# Editing a minibinder against an Arc1-like N-terminal domain

The target was the nuclear-export cofactor Arc1-like N-terminal domain-containing protein from Cucujiformia, possibly just one domain of it: MSATTPFLQKVSKLLKVPISNIIQAPGLVISCTINGKTFSGTLNIISTLLTASKSNLAGKDDLEKLQIYQWIEYAMVYAVQCNSVHNIQQILTELNSVLAERTFIASYGNITIADVLLYYILHGLMESLVYLEKEKFIHVSRWFNNIQQDSNIRQNNKIIDFRSNFLVNLAPARHF

The starting design was a 63-residue minibinder: PTVDEMSRAVLRRLDGTFEGRMFVALFRAPRNTLASGAMSAEALDRAYREYVERAYEEYVVNA

Backbone model:
């Protein structure tokens, strides 16, 4: 799981909860120290960071929290692998379909850690897309562009250009 | 129908789809939620039941 260490560091910085002793041995579960205690597993680490920071990215109610964890599981199983040519098309197609009806991935009204985590995971991929591909996955492009406008979330990531004219004509459908 | 019956009906309807993979991910998340202390067992049970009921209405009843 070497691909998740940089994202955990960005989440730690965003939430202002220090992590240390990040250990990712090949074939082993990632672990780190938060507030003097050791935690293992990416989902467990993120959940602990959300709790320690009392962040509003953790969902407003219990159903939203469950959906956030559902999306984090998706991110860990599928989206981390989006460096594979075979997975890129499938991941972008699936996300584009979901985002056609939503502004944010796990909540209809609010940004959550699920959006932030997926933004970090997908940054390299979105940077590599030519404009035709960004237009093909237009709902992903709109969503990504929206998230990257927050400098606290973006941190040192480059702002990716989406030729915003095609995004002006697309508003997400609201659906519950 | 019981929560178990609804869950099985949803899984059958969504077999092989993205939505089905997301629904399966729901069963993996509860252990991590309890382990982190983010939700009590009672809160998790209510949220899980609510999610399953909504999925059943969307994918089985109203499909």
């Amino acid at each position: 799981m070497s691909a998740t260490t940089p994202f955990l560091q960005k989440v730690s910085k965003l939430l202002k909860v220090p992590i240390s002793n990040i250990i990712q041995a090949p074939g082993l579960v990632i672990s780190c120290t938060i507030n003097g205690k050791t935690f293992s597993g990416t989902l467990n680490i993120i959940s602990t960071l959300l709790t320690a920071s009392k962040s509003n990215l953790a969902g407003k109610d219990d159903l939203e929290k469950l959906q956030i964890y559902q999306w984090i599981e998706y991110a860990m199983v599928y989206a981390v692998q989006c460096n594979s040519v075979h997975n890129i098309q499938q991941i972008l197609t699936e996300l584009n379909s979901v985002l056609a009806e939503r502004t944010f991935i796990a909540s209809y009204g609010n940004i959550t850690i699920a959006d932030v985590l997926l933004y970090y995971i997908l940054h390299g991929l979105m940077e590599s897309l030519v404009y035709l591909e960004k237009e093909k996955f237009i709902h992903v492009s709109r969503w990504f562009n929206n998230i990257q406008q927050d400098s606290n979330i973006r941190q040192n990531n480059k702002i990716i250009d989406f030729r915003s004219n095609f995004l002006v004509n697309l508003a997400p459908a609201r659906h519950f | 129908p019981t929560v178990d019956e609804m869950s099985r009906a949803v899984l059958r309807r969504l077999d092989g789809t993205f939505e089905g993979r997301m629904f399966v991910a729901l069963f993996r998340a509860p252990r991590n939620t309890l382990a982190s202390g983010a939700m009590s067992a009672e809160a998790l049970d209510r949220a899980y039941r609510e999610y399953v009921e909504r999925a059943y209405e969307e994918y089985v009843v109203n499909a």

The site was a helical surface of the target, centred on the stretch from D62 to Y78. The binder's second helix lay along the target's L66, Y69, Q70, E73 and Y74, reaching E94 and V98 at one end. Its third helix covered the target's L63 and neighbouring residues.

Nothing was measured in a lab: every structure was predicted, and every effect was judged by computation. Each design made one edit to the running best and was compared with it.

## E50->I

When E50->I was introduced, predicted binding held steady. Binder position 50, in the third helix, rested against the target's L63 as either residue. Isoleucine might seem the better partner for a leucine, but glutamate's carbon stem probably served as well. Elsewhere, the binder's F18 lost touch with the target's W71. The edit was not kept.

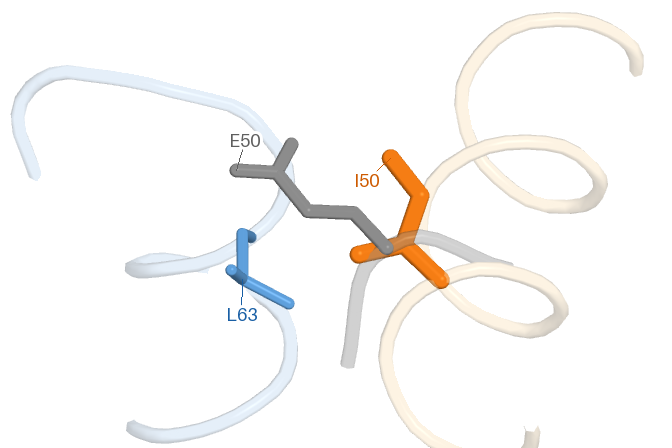
E50->I beside the target's L63, with the old side chain gray, the new one orange and target residues blue, as in all the close-ups. Dashes in these pictures mark polar contacts in a single prediction; a bond that most other predictions lack is treated as absent in the text.

## M22->S

Applied to the starting binder, M22->S was predicted to be severely detrimental to binding. From the second helix, M22 had nestled against the target's Q70, W71 and Y74, with a backbone hydrogen bond to Q70. The serine variant could not be placed reliably on the target. Serine has the same backbone, so the likely loss was methionine's long, pliable side chain against the aromatic rings. M22 stayed.

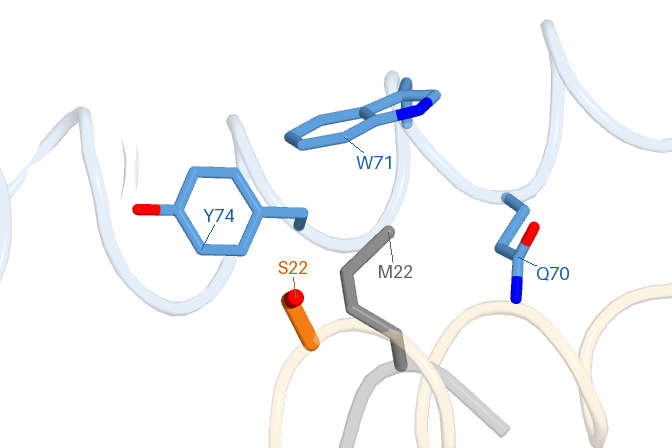
M22->S overlaid on the running best's pose, with the target's Q70, W71 and Y74.

## Y48->N

For Y48->N, the computed binding verdict was much worse. Y48, in the binder's third helix, had only grazed the target's L66, yet with asparagine the complex had no dependable pose. So faint a contact does not explain the loss. The ring may have supported the binder's own fold, which a small polar residue that forms helices poorly would do less well. The edit was dropped.

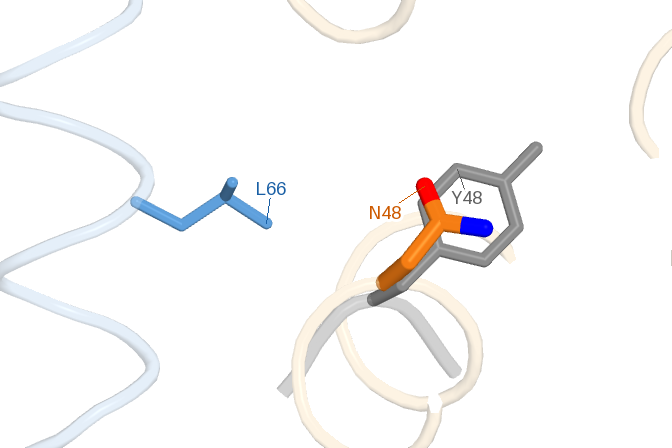
Y48->N near the target's L66.

## Y51->W

With Y51->W in place, the prediction was far looser binding. The third-helix tyrosine had lain against the target's L63, Q67 and Q70 and hydrogen-bonded to Q70. Tryptophan left the binder's placement uncertain. Its rigid double ring was perhaps too bulky for the space between the helices. The starting design remained the running best.

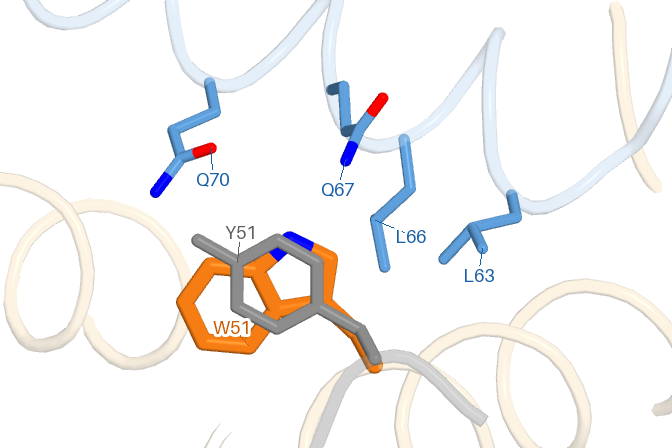
Y51->W with the target's L63, L66, Q67 and Q70.

## F23->M

F23->M was predicted to be detrimental to binding the target. Both residues at this second-helix position merely brushed the target's Q70, so the contacts offered no explanation. Phenylalanine may have braced the binder's helices better than a flexible methionine could. F23 was retained.

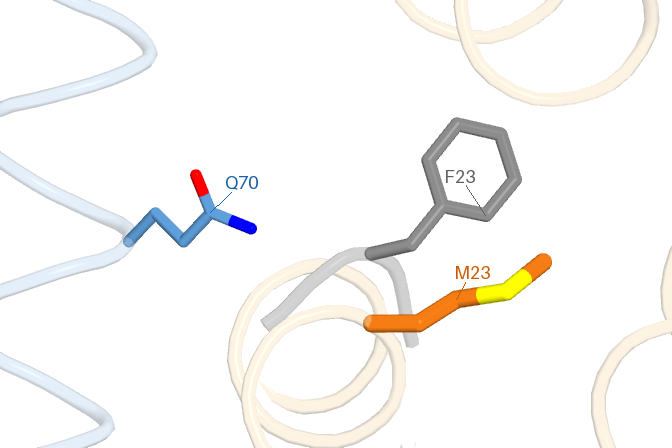
F23->M near the target's Q70.

## A25->H

The verdict on A25->H was a decline in modelled binding. A25, in the binder's second helix, had sat against the target's E73. Histidine instead reached V77 and Y78, hydrogen-bonding to the latter, and the binder's S36 picked up the target's N44.

However, the binder's R21 lost its packing on Y78, and R28 lost both its packing and its salt bridge with E73. The ring seems to have gained its contacts at its neighbours' expense. The edit was not carried forward.

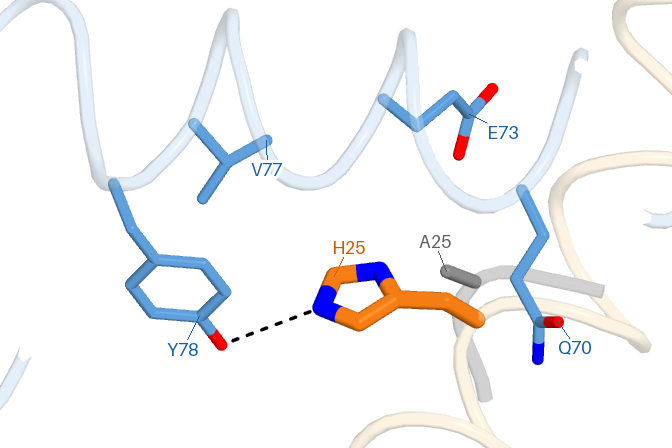
A25->H with the target's Q70, E73, V77 and Y78.

## L26->F

Introducing L26->F gave much looser predicted binding. L26, midway along the binder's second helix, had met the target's L66, leucine against leucine. With phenylalanine, no trustworthy arrangement of the complex emerged. Both side chains are hydrophobic, so the trouble was probably the size and flat shape of the ring. Leucine stayed.

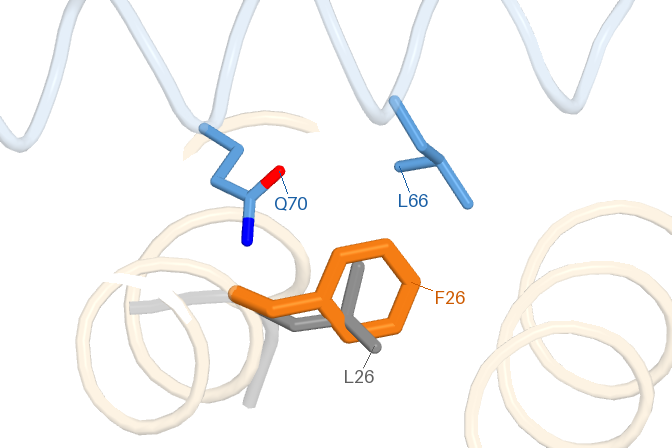
L26->F with the target's L66 and Q70.

## L26->S

Applied to the same binder, L26->S was also expected to be highly detrimental to binding, and again the pose was unresolved. A small polar serine presumably could not replace leucine's hydrophobic contact with the target's L66. Together with the phenylalanine result, this suggested a snug space that needed filling without crowding. The running best was unchanged.

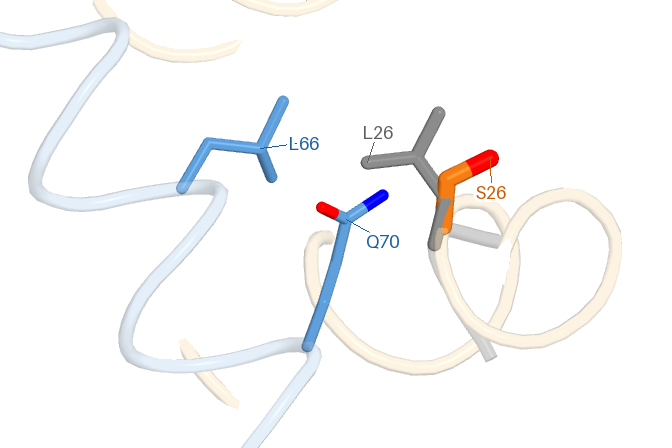
L26->S with the target's L66 and Q70.

## Y48->W

For Y48->W, the predicted binding verdict was steady. Like tyrosine, tryptophan only skimmed the target's L66 from the third helix. The binder's S36 gained contact with the target's N44, while its loop residue A38 lost Y69. Since tryptophan was tolerated and asparagine was not, position 48 seemed to need a large ring, perhaps for packing within the binder. The edit was not adopted.

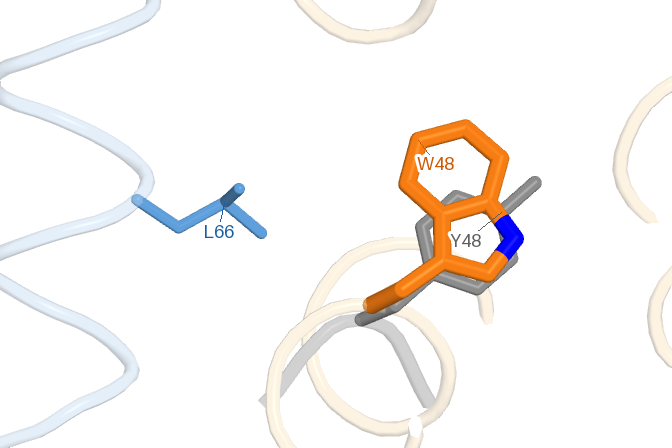
Y48->W near the target's L66.

## Y51->L

When Y51->L was introduced, the result was far tighter predicted binding. Leucine gave up tyrosine's packing and hydrogen bond with the target's Q70, kept L63 and Q67, and added L66. Elsewhere, the binder's A25 gained Q70 and A47 gained L63, though F18 lost W71.

Where tryptophan had added bulk, leucine removed it, which plausibly let both binder helices settle closer to the target. The better fit apparently outweighed a lost hydrogen bond. This design became the running best.

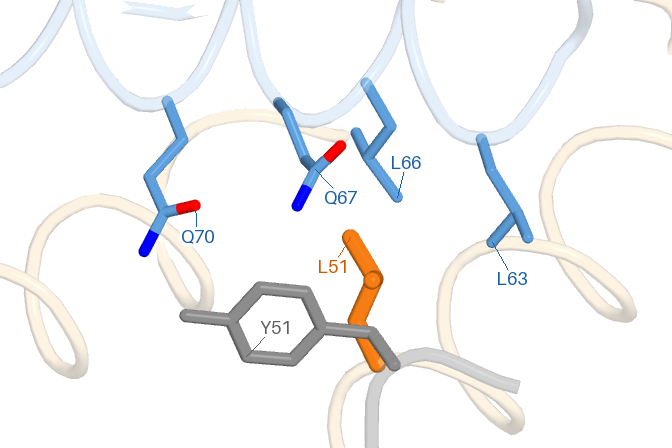
Y51->L with the target's L63, L66, Q67 and Q70.

## E50->H

Applied to the L51 binder, E50->H was predicted to be harmful to binding. Histidine touched the target's L63, just as glutamate had and as isoleucine had earlier, so the contacts did not account for the drop. Histidine's weaker tendency to form helices, or an awkward fit of its ring, may have contributed. E50 stayed.

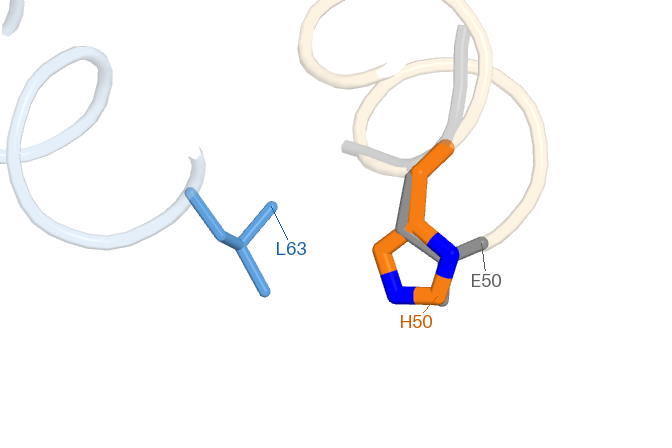
E50->H beside the target's L63.

## L51->I

The computed verdict on L51->I was much worse binding. Isoleucine still met the target's L63 and L66 but lost Q67. The binder's A25 also came away from Q70 and Y74, and A47 from L63.

The two side chains have identical atoms, but isoleucine branches right beside the backbone. That shape probably sat badly here and undid the close approach of the helices. L51 was retained.

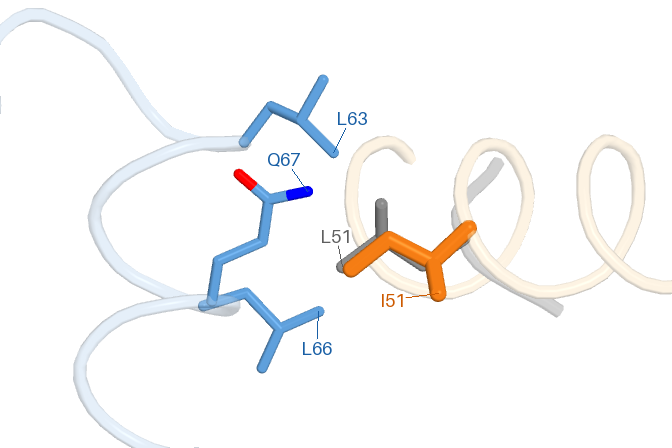
L51->I with the target's L63, L66 and Q67.

## A25->M

With A25->M introduced, modelled binding stayed about level. In the running best, A25 lay against the target's Q70, E73 and Y74, and methionine kept these and added V77. Unlike histidine in the earlier background, it cost its neighbours no contacts, perhaps because it could bend around them. The extra reach brought no clear benefit, and the edit was not kept.

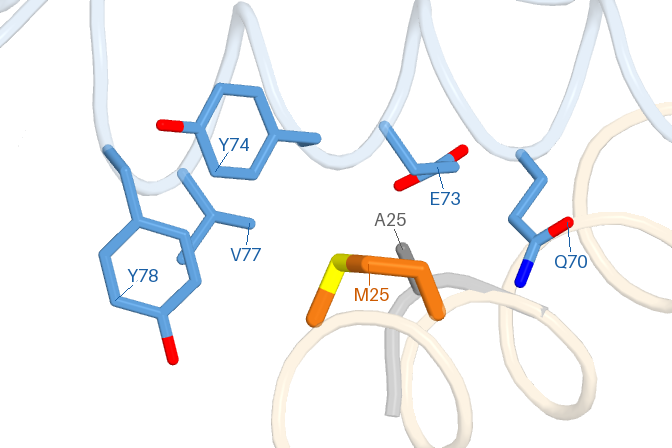
A25->M with the target's Q70, E73, Y74, V77 and Y78.

## P30->Y

Applied to the running best, P30->Y was predicted to be strongly beneficial for binding. P30 had no consistent contact with the target, and tyrosine only just reached L66. The binder's R28 gained the target's V77, while N32 lost L43.

These small shifts hardly explained so large a gain. Proline lacks the backbone NH needed for helical hydrogen bonding, so replacing it may have steadied the second helix, which carried much of the interface. Tyrosine may also have added packing within the binder, and this design could not separate the two effects. It became the running best, carrying Y30 and L51.

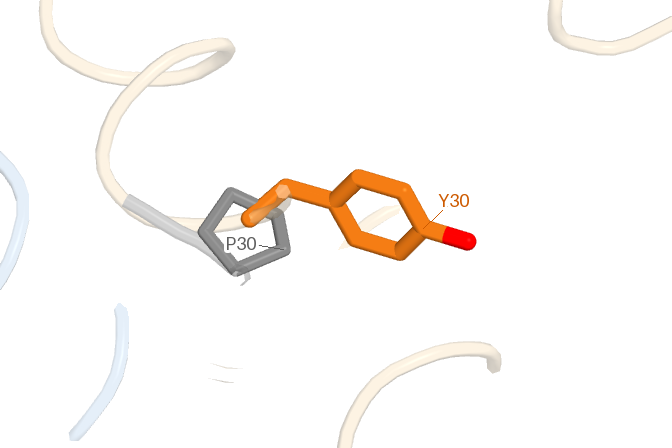
P30->Y, with no target residue close enough to be drawn.

## L51->R

For L51->R, the verdict was little change in predicted binding. Arginine traded leucine's packing on the target's L63, L66 and Q67 for a hydrogen bond to Q70, and the binder's L44 and Y48 both lost L66. The new bond may have offset those losses.

Position 51 therefore did not strictly need a hydrophobic residue, at least with Y30 present. Leucine and arginine both lack an aromatic ring and a branch beside the backbone, which may be why both suited it. L51 stayed.

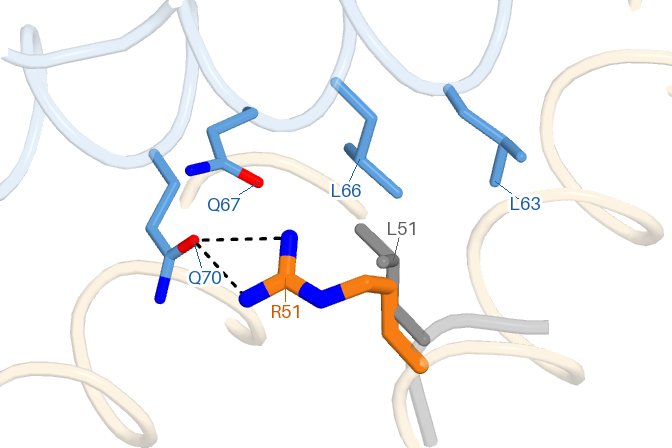
L51->R with the target's L63, L66, Q67 and Q70.

## T33->Y

Introducing T33->Y led to looser predicted binding. T33, late in the binder's second helix, had rested on the target's Y69, and tyrosine kept that contact while adding K65. The binder's loop residue M39 shifted from Y69 to K65, and A43 lost the target's D62. The larger ring probably displaced the loop and the start of the third helix. The edit was dropped.

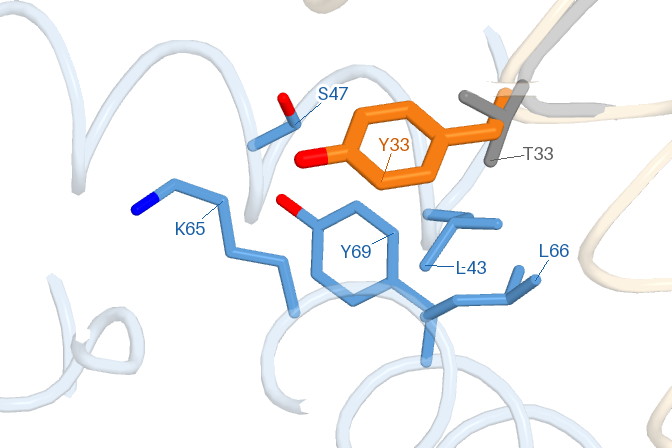
T33->Y with the target's L43, S47, K65, L66 and Y69.

## R21->M

R21->M was predicted to be neutral for binding the target. In the binder's second helix, R21 had lain against the target's Y78 and formed a salt bridge with E94. Methionine preserved only the packing. The salt bridge thus seemed to contribute little overall, as is common for charge pairs that compete with water. The edit was not adopted.

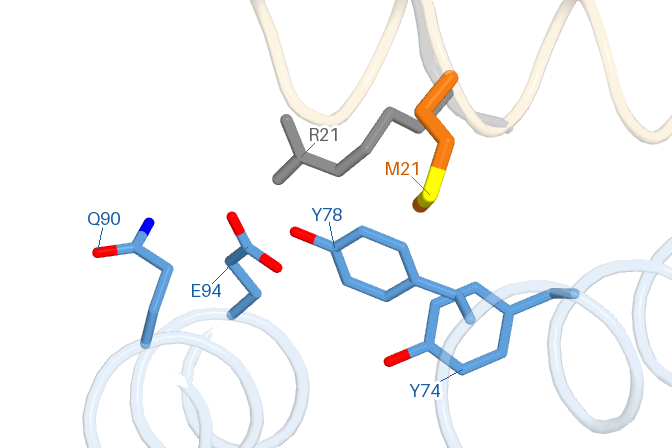
R21->M with the target's Y74, Y78, Q90 and E94.

## The resulting design

The best design overall carried P30->Y/Y51->L: PTVDEMSRAVLRRLDGTFEGRMFVALFRAYRNTLASGAMSAEALDRAYRELVERAYEEYVVNA

It was predicted to bind far better than the starting design, and its interface was modelled with confidence.

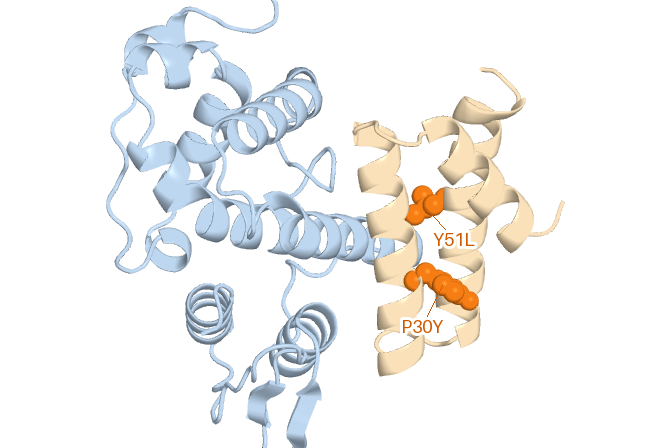
The whole final complex, with the target pale blue, the binder pale orange and the side chains that differ from the start as orange spheres.

## What this target wanted from a binder

The predictions favored a close fit along the target's L63, L66, Q70 and Y74, carried chiefly by binder positions 22, 26 and 51. Position 22 did well with a long, flexible methionine against W71 and Y74. Position 26 preferred leucine against L66 to either a ring or a small polar residue. Position 51 favored leucine, with arginine about equal, over aromatic rings or isoleucine.

Positions with little direct contact mattered too, probably by shaping the binder. The predictions favored tyrosine over proline at 30, phenylalanine over methionine at 23, and a large aromatic rather than asparagine at 48.

Elsewhere, they tolerated methionine at 21 and 25 and isoleucine at 50, but disfavored histidine at 25 and 50 and tyrosine at 33. The binder's F18, against the target's Y74, E94 and V98, and its R28, paired with E73, also belonged to the interface but were never edited. Overall, the predictions argued against adding a contact or hydrogen bond when it disturbed the contacts of neighbouring residues.